The target is 7-carboxy-7-deazaguanine synthase, or possibly one domain of it.

Target sequence: MLKVVEMFYSIQGEGTQVGVPSIFIRLYGCNLSCSFCDEELHKGAYEELSFDAVLERIKAYPSMNVIITGGEPSIYDLNGFIDFLQAHMYAVSVETNGYNFSNIASANWITYSPKDWNHIAKHGYDEVKFIVSKDSDVSKLLDFKSYKPLFIQPQNNAHTPNQENLAFCIAFVKANPRFILSVQLHKFLGVE

Starting minibinder: NAERRHFIGILERLGADLEQNARKWAASGETDGDEDHKGEREHNDRLIAKIRGDIAAATEILRQ

This is the structural model for those sequences.
């Protein structure tokens, strides 16, 4: 059974798959690294769904691209669910803060967004997405080396772009071209 | 069969990105002596193999 907050069909606005029509599955819950602030946990309603119930619902959408997100998906061992979807010809990507890569290792693609830049995992993912504000200590990013895609993404307001952070990230990427700019394209297009 | 072709297309795109990562790693001259680099290579190699297998399985079904 999966604790599903929402499922919806939209455009991936971030990372390598930007612009790709995708099915989003948002799971309830986040790892206790946020235990200092319980009100940051998603308090919205969630449904408990079987694998077959999820499959039945997502078959209504015309894309075979699934993105699992949440809170933090890797708090659950999702390998059985990921394997199930991929056996039904869905490409599965997972967005994670790196809590437990072994719980999502079966996915076709893993996007890693580290919360603590002093402790960035070295493997277990396929791209890295750093959420950056004008006040971020980017020196940690300059020390991080990887051959995988490294995205710099401006931290935005809840539903709108943050222009100060965007300008900062543009300047940072132009000065450090091994990084790639990622915007939350959906916030510019008015999609979910 | 349109769904299987779409699935194959998605996986071919992701596989190409993973293979680019592997080519960049190989061009760096890095060896397996560094555990971080070994873990990164093992992850990429396993996932590339899985993606190729899934593409092959879907392609075989389309030929039937």
């Amino acid at each position: 059974m999966l604790k599903v907050v929402e499922m919806f069909y939209s455009i991936q606005g971030e990372g390598t798959q930007v612009g790709v029509p995708s099915i989003f599955i948002r799971l309830y819950g986040c790892n206790l690294s946020c235990s200092f602030c319980d009100e940051e946990l998603h308090k919205g309603a969630y449904e408990e769904l079987s694998f077959d119930a999820v499959l039945e619902r997502i078959k209504a959408y015309p894309s075979m691209n699934v993105i699992i997100t949440g809170g933090e998906p890797s708090i659950y061992d999702l390998n059985g669910f990921i394997d199930f979807l991929q056996a039904h010809m869905y490409a599965v990507s997972v967005e994670t803060n790196g809590y437990n890569f072994s719980n999502i290792a079966s996915a076709n693609w893993i996007t890693y967004s580290p919360k603590d830049w002093n402790h960035i995992a070295k493997h277990g993912y396929d791209e890295v997405k750093f959420i950056v504000s004008k006040d971020s200590d980017v020196s940690k990013l300059l020390d991080f080396k990887s051959y995988k895609p490294l995205f710099i993404q401006p931290q935005n307001n809840a539903h709108t772009p943050n222009q100060e952070n965007l300008a900062f990230c543009i300047a940072f990427v132009k000065a450090n071209p091994r990084f790639i700019l990622s915007v939350q394209l959906h916030k510019f297009l008015g999609v979910e | 069969n349109a769904e299987r072709r779409h699935f194959i297309g998605i996986l071919e795109r992701l596989g190409a990105d993973l293979e680019q990562n592997a080519r960049k790693w190989a061009a760096s001259g890095e060896t397996d002596g560094d555990e971080d680099h070994k873990g990164e290579r093992e992850h990429n190699d396993r996932l590339i193999a899985k993606i190729r297998g899934d593409i092959a399985a879907a392609t075989e079904i389309l030929r039937q």

Every structure and every verdict on binding here is computed from a model, not measured.

In the first round, we swap Glu3 to Arg and Asn21 to Thr, both in the binder's first helix, and the predicted hold on the target is far looser than at the start. Beforehand, Glu3 rests against the target's Met64, and Asn21 against its Lys148. Afterward, the binder cannot be placed reliably, so we have no new contacts to read and cannot tell which swap does the damage. We keep the starting design.

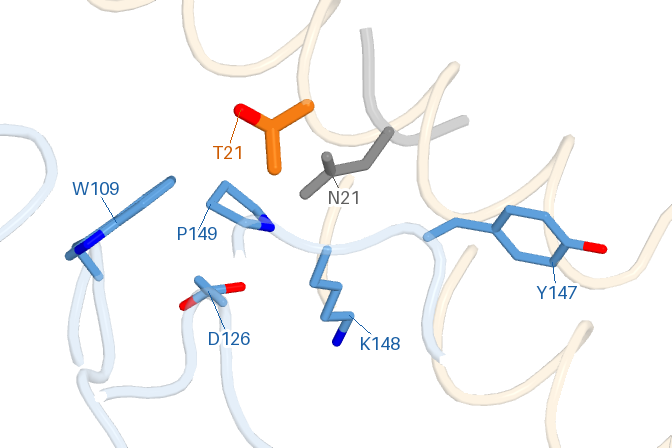
Asn21 to Thr, overlaid on the earlier pose, with the old side chain gray, the new one orange, and target residues including Asp126, Tyr147 and Lys148 blue. Here and below, any dashes link polar atoms that lie close in one sampled model; the text follows the consensus of the predictions, so the two can differ.

Round two swaps Leu47 to Glu and Ile61 to Phe in the second helix, and this binder should bind far less avidly than the starting one. Leu47 lies against the target's Asn108, while Ile61 only grazes its Met89. The variant has no dependable pose. A carboxylate may be costly to bury where leucine sits, or the larger ring may fit poorly, but we cannot separate the two. Neither is kept.

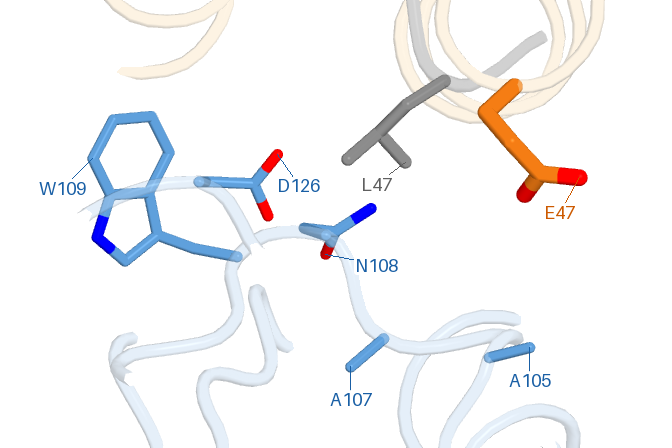
Leu47 to Glu, overlaid on the earlier pose, near the target's Ala107, Asn108 and Trp109.

Round three swaps Glu30 to Gln, in the loop between the binder's helices, and the predicted affinity is about the same. The glutamate leans on the target's Tyr147, whereas the glutamine finds no lasting partner. That contact seems to be worth little in this setting, and Glu30 stays.

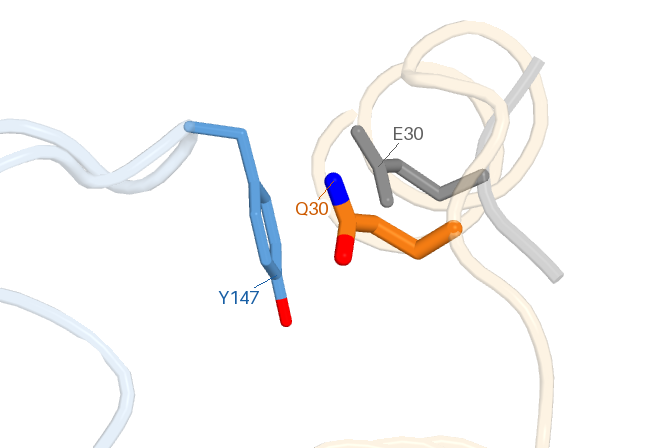
Glu30 to Gln, beside the target's Tyr147.

In round four, His6 to Phe and Leu47 to Ile, one in each helix, leave the modeled hold much as it was. Phenylalanine covers the target's Ser63 and Met64 as histidine does, but cannot make histidine's hydrogen bond to the Met64 backbone. Isoleucine still meets the target's Asn108, while the binder's Ile10 slips away from the target's Met64 and Asn65. Both sites appear to accept a nonpolar side chain of roughly similar size, but we carry neither swap forward.

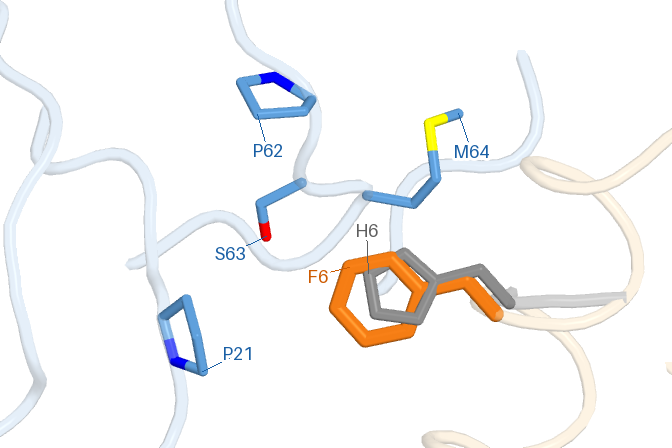
His6 to Phe, near the target's Pro62, Ser63 and Met64.

Round five swaps Trp25 to Met, late in the first helix, and the binder is expected to bind more avidly than the best design so far. For all its bulk, tryptophan only brushes the target's Tyr147. Methionine settles against it, probably because a flexible, sulfur-containing chain can adapt to an aromatic ring where a rigid indole cannot. This swap comes alone, so it earns the credit, and we build on Met25.

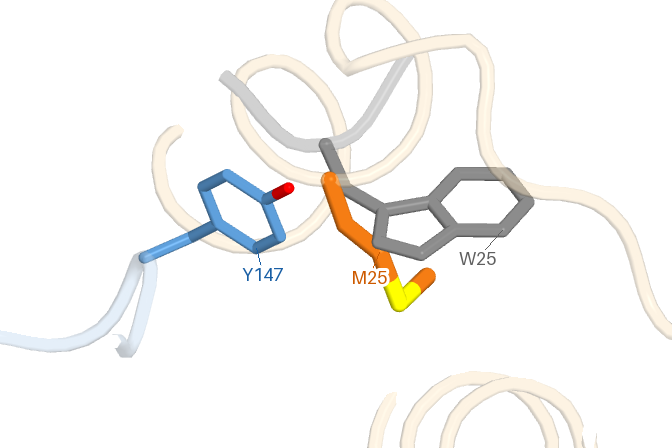
Trp25 to Met, beside the target's Tyr147.

With Phe7 to Ile and Asp36 to Pro in round six, the computed affinity falls far below that of the Met25 design. Phe7, in the first helix, spreads across the target's Met89, Tyr90 and Ala91, and Asp36, in the second, lies against its Lys122. No trustworthy pose emerges for the variant. Isoleucine may cover that nonpolar patch poorly, while proline removes a charge beside a lysine and can disturb a helix. Either could be responsible, and both are dropped.

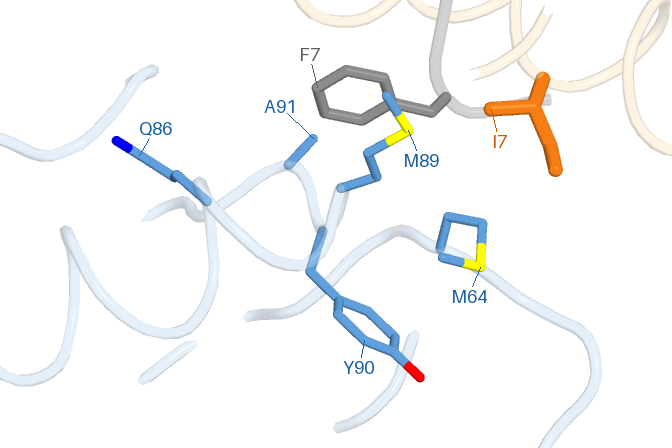
Phe7 to Ile, overlaid on the earlier pose, near the target's Met89, Tyr90 and Ala91.

Round seven brings Asn21 to Ser and Asp36 to Val, which loosen the predicted hold. Asn21 touches the target's Lys148 and hydrogen-bonds to its Asp126 backbone; serine bonds to its Tyr147 backbone instead. Valine still meets the target's Lys122, but offers no opposing charge. Elsewhere, the binder's Glu30 and Asn44 gain hydrogen bonds to the target's Tyr147 and Lys148, while the binder's Arg46 loses its bond to the target's Ala105 backbone. New hydrogen bonds, then, do not guarantee a gain. We stay with the Met25 design.

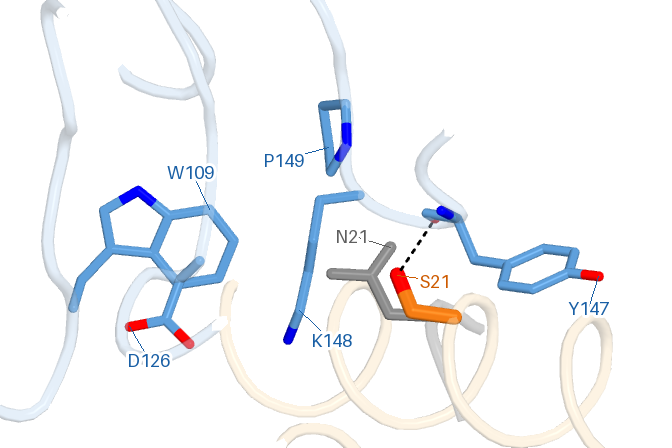
Asn21 to Ser, near the target's Asp126, Tyr147 and Lys148.

In round eight, the binder with Asn44 to Ala and Arg46 to Asn, both in the second helix, should bind far less avidly than the best design so far. Asn44 hardly reaches the target's Asp126, while Arg46 hydrogen-bonds to its Ala105 backbone. Asparagine may be too short to stand in for arginine, and alanine gives up a polar group. With no reliable placement for the variant, both ideas remain guesses, and we discard the pair.

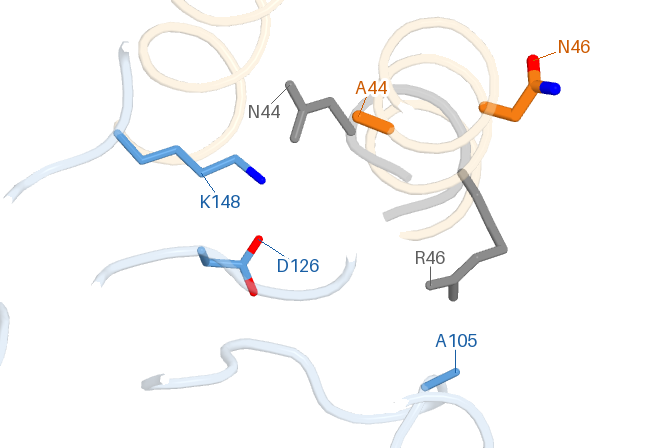
Arg46 to Asn and Asn44 to Ala, overlaid on the earlier pose, with the target's Ala105, Asp126 and Lys148.

Round nine pairs Asn21 to Thr with Glu40 to Gln, and the modeled affinity is far lower than that of the Met25 design. There, Asn21 engages the target's Asp126 backbone and Lys148, and Glu40, in the second helix, rests on its His123. The variant's position on the target is too uncertain for contacts to explain the drop, and neither swap is isolated. We keep neither.

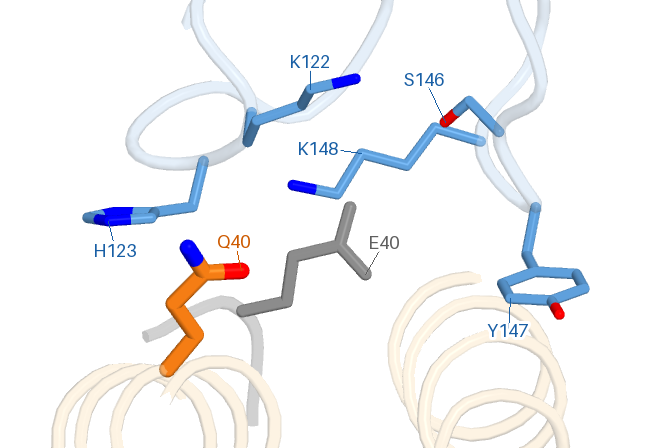
Glu40 to Gln, overlaid on the earlier pose, near the target's His123, Ser146, Tyr147 and Lys148.

In round ten, His37 to Tyr and Asp54 to Gln, both in the second helix, leave the predicted hold far tighter. His37 has no regular partner, but tyrosine reaches the target's Tyr147. Asp54 only skims the target's Asn108, but the longer, neutral glutamine hydrogen-bonds to it.

Other contacts shift as well. The binder's Glu30 and Asn44 form hydrogen bonds to the target's Tyr147 and Lys148, and the binder's Lys50 makes a salt bridge with the target's Asp83. In exchange, the binder's Asn21 loses its bond to the target's Asp126, and its Glu40 leaves the target's His123. Extra reach plausibly helps at both swapped sites, though we cannot divide the credit. Both swaps go forward.

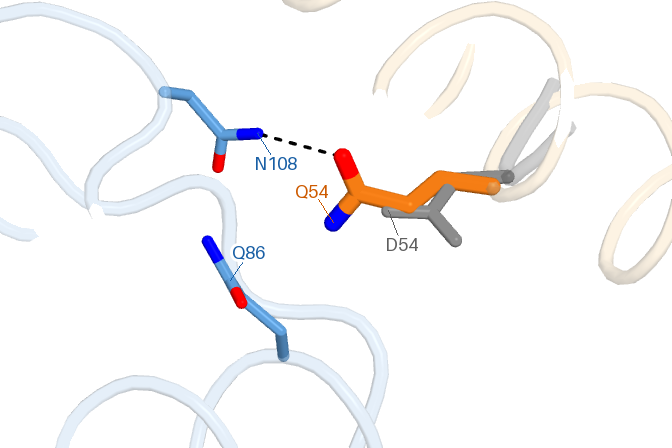
Asp54 to Gln, beside the target's Gln86 and Asn108.

Round eleven swaps Arg4 to Ile and Asn21 to Thr in the first helix, and the computed affinity is higher than that of the round ten design. Arg4 grazes the target's Met89, while isoleucine makes no lasting contact. Threonine sits against the target's Tyr147 and Lys148, just as asparagine does. The binder's Glu40 gains a hydrogen bond to the target's Tyr147 backbone, and its Leu11 leaves the target's Ala91. Contacts at the swapped sites don't explain the gain. Notice, though, that Thr21 also appears in two much poorer variants, so its partner swap or its surroundings seem to matter. We keep Ile4 and Thr21.

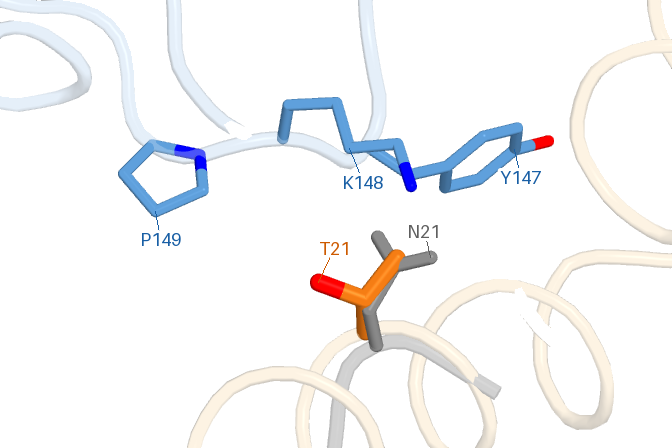
Asn21 to Thr, near the target's Tyr147, Lys148 and Pro149.

Glu40 to Asp, in round twelve, leaves the modeled hold about where it was. Glutamate lies along the target's Tyr147 and Lys148, hydrogen-bonding to its Ser146 and the Tyr147 backbone. The shorter aspartate instead touches the target's His123 and forms a salt bridge with Lys148. The binder's Asn44 loses its bond to that lysine, and its Lys24 comes to rest on the target's Tyr147. The trades apparently cancel, and Glu40 stays.

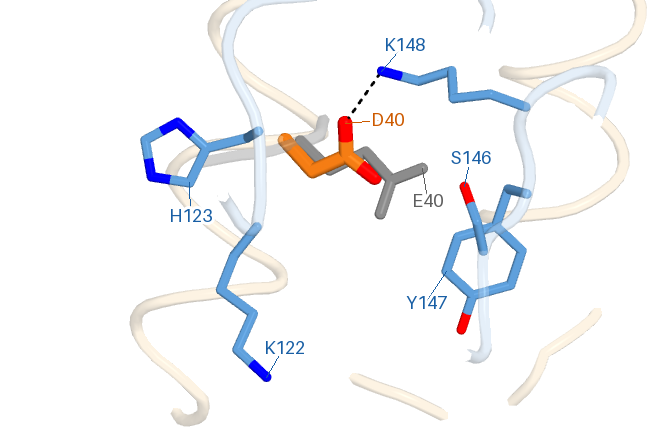
Glu40 to Asp, near the target's His123, Ser146, Tyr147 and Lys148.

Round thirteen swaps Asp36 to Ala and Asn44 to Tyr, and we expect less avid binding than from the best design so far. Alanine loses touch with the target's Lys122, and tyrosine leans on its Lys148 without asparagine's hydrogen bond. The binder's Tyr37 and Glu40 also pull away from the target's Tyr147, perhaps crowded by the new ring. Fresh contacts elsewhere, including the binder's Leu11 on the target's Ala91, don't appear to compensate. Both swaps are set aside.

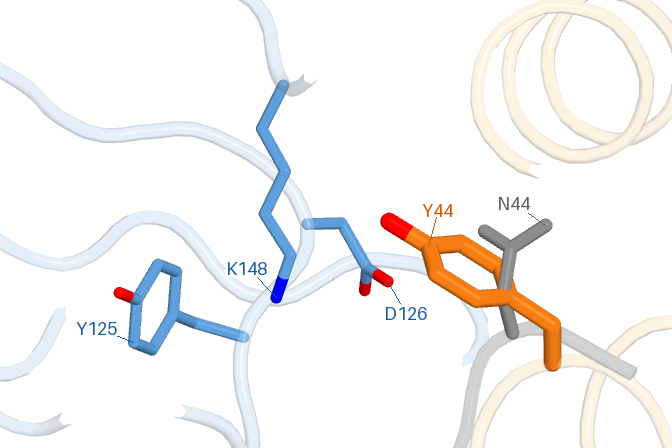
Asn44 to Tyr, near the target's Tyr125, Asp126 and Lys148.

With Ile4 to Val in round fourteen, the predicted affinity is essentially unchanged. Neither side chain stays in contact with the target, so trimming a carbon here probably matters little to the interface. We retain Ile4.

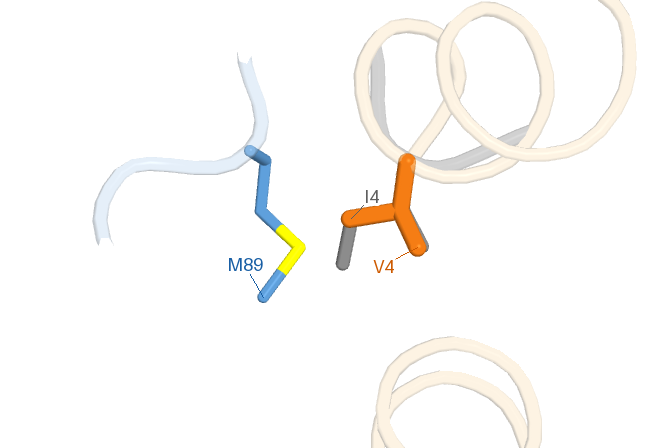
Ile4 to Val, shown with the target's Met89.

Round fifteen swaps Asp17 to Leu, in the first helix, and the computed hold stays much as it was. Aspartate lies against the target's Trp109; leucine does too, and also reaches its Thr16. You might expect a greasy side chain to do better beside tryptophan, and the contacts don't tell us why it doesn't. Asp17 remains.

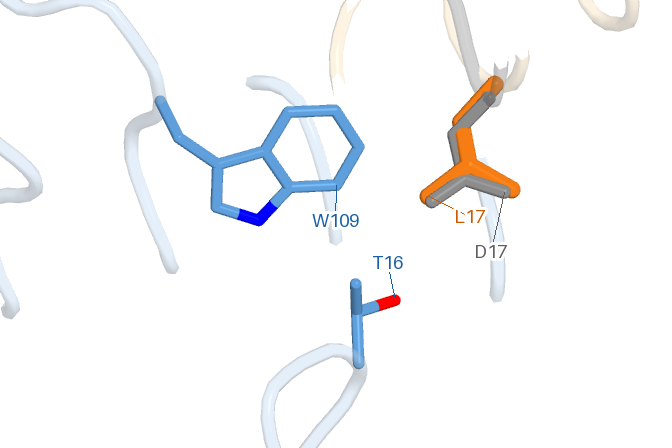
Asp17 to Leu, beside the target's Thr16 and Trp109.

In round sixteen, the binder with Phe7 to Trp and Asp36 to Glu should bind less avidly than the best design so far. Tryptophan keeps phenylalanine's contacts, adds the target's Met64 and hydrogen-bonds to its Tyr90 backbone. But glutamate, despite keeping aspartate's charge, scarcely meets the target's Lys122, and the binder's Glu40 and Ala58 no longer rest on the target's Tyr147 and Met89, respectively. Either larger side chain may nudge the helices out of their fit, and we take neither.

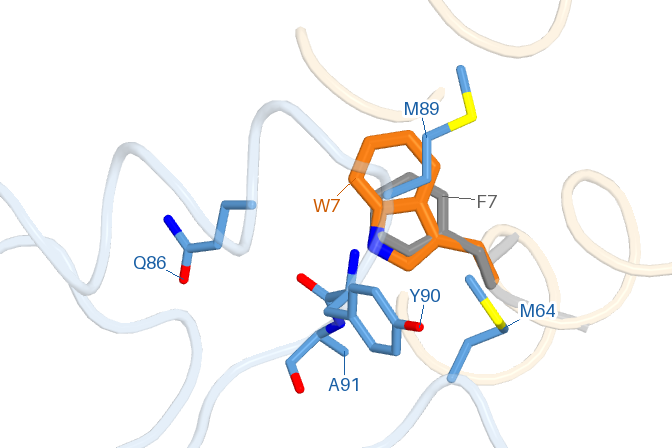
Phe7 to Trp, near the target's Met64, Met89, Tyr90 and Ala91.

The best design overall is the one from round eleven, carrying Ile4, Thr21, Met25, Tyr37 and Gln54. It is predicted to bind far more tightly than the starting design.

Its sequence: NAEIRHFIGILERLGADLEQTARKMAASGETDGDEDYKGEREHNDRLIAKIRGQIAAATEILRQ

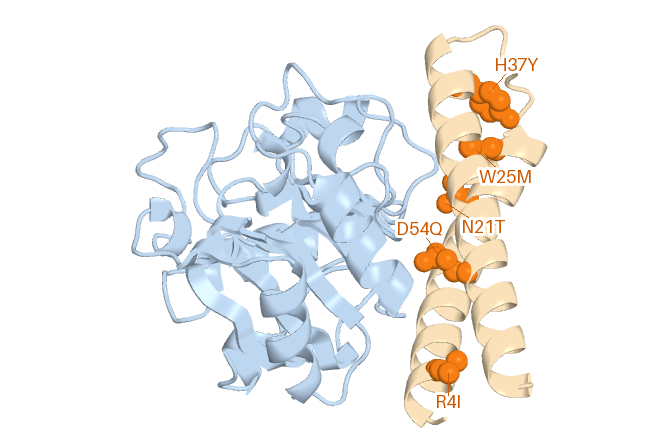
The whole final complex, with the target pale blue, the binder pale orange, and side chains that differ from the start as orange spheres.

So what does this target want from a binder? The predictions favor surrounding its loop at Tyr147 and Lys148. On the binder, that means a flexible methionine at 25, an aromatic ring at 37, a compact threonine at 21, and hydrogen-bonding groups at Ser28, Glu30, Glu40 and Asn44, with aspartate also serving at 40.

Along the first helix, they favor nonpolar cover: Phe7 on the target's Met89 to Ala91, Ile10 on its Met64, and Leu14 and Leu18 on its Trp109. Along the second, they favor mostly polar side chains of suitable reach: Asp36 by the target's Lys122, His43 to its Asp126, Arg46 to its Ala105 backbone, Lys50 to its Asp83, and Gln54 to its Asn108, with leucine or isoleucine at binder position 47.

They lean against replacing the binder's Phe7, Asp36, Asn44 or Arg46, or putting an acid at 47, although each warning rests on paired swaps. Nor do they reward extra contacts automatically, so judge a new side chain by what happens across the whole interface.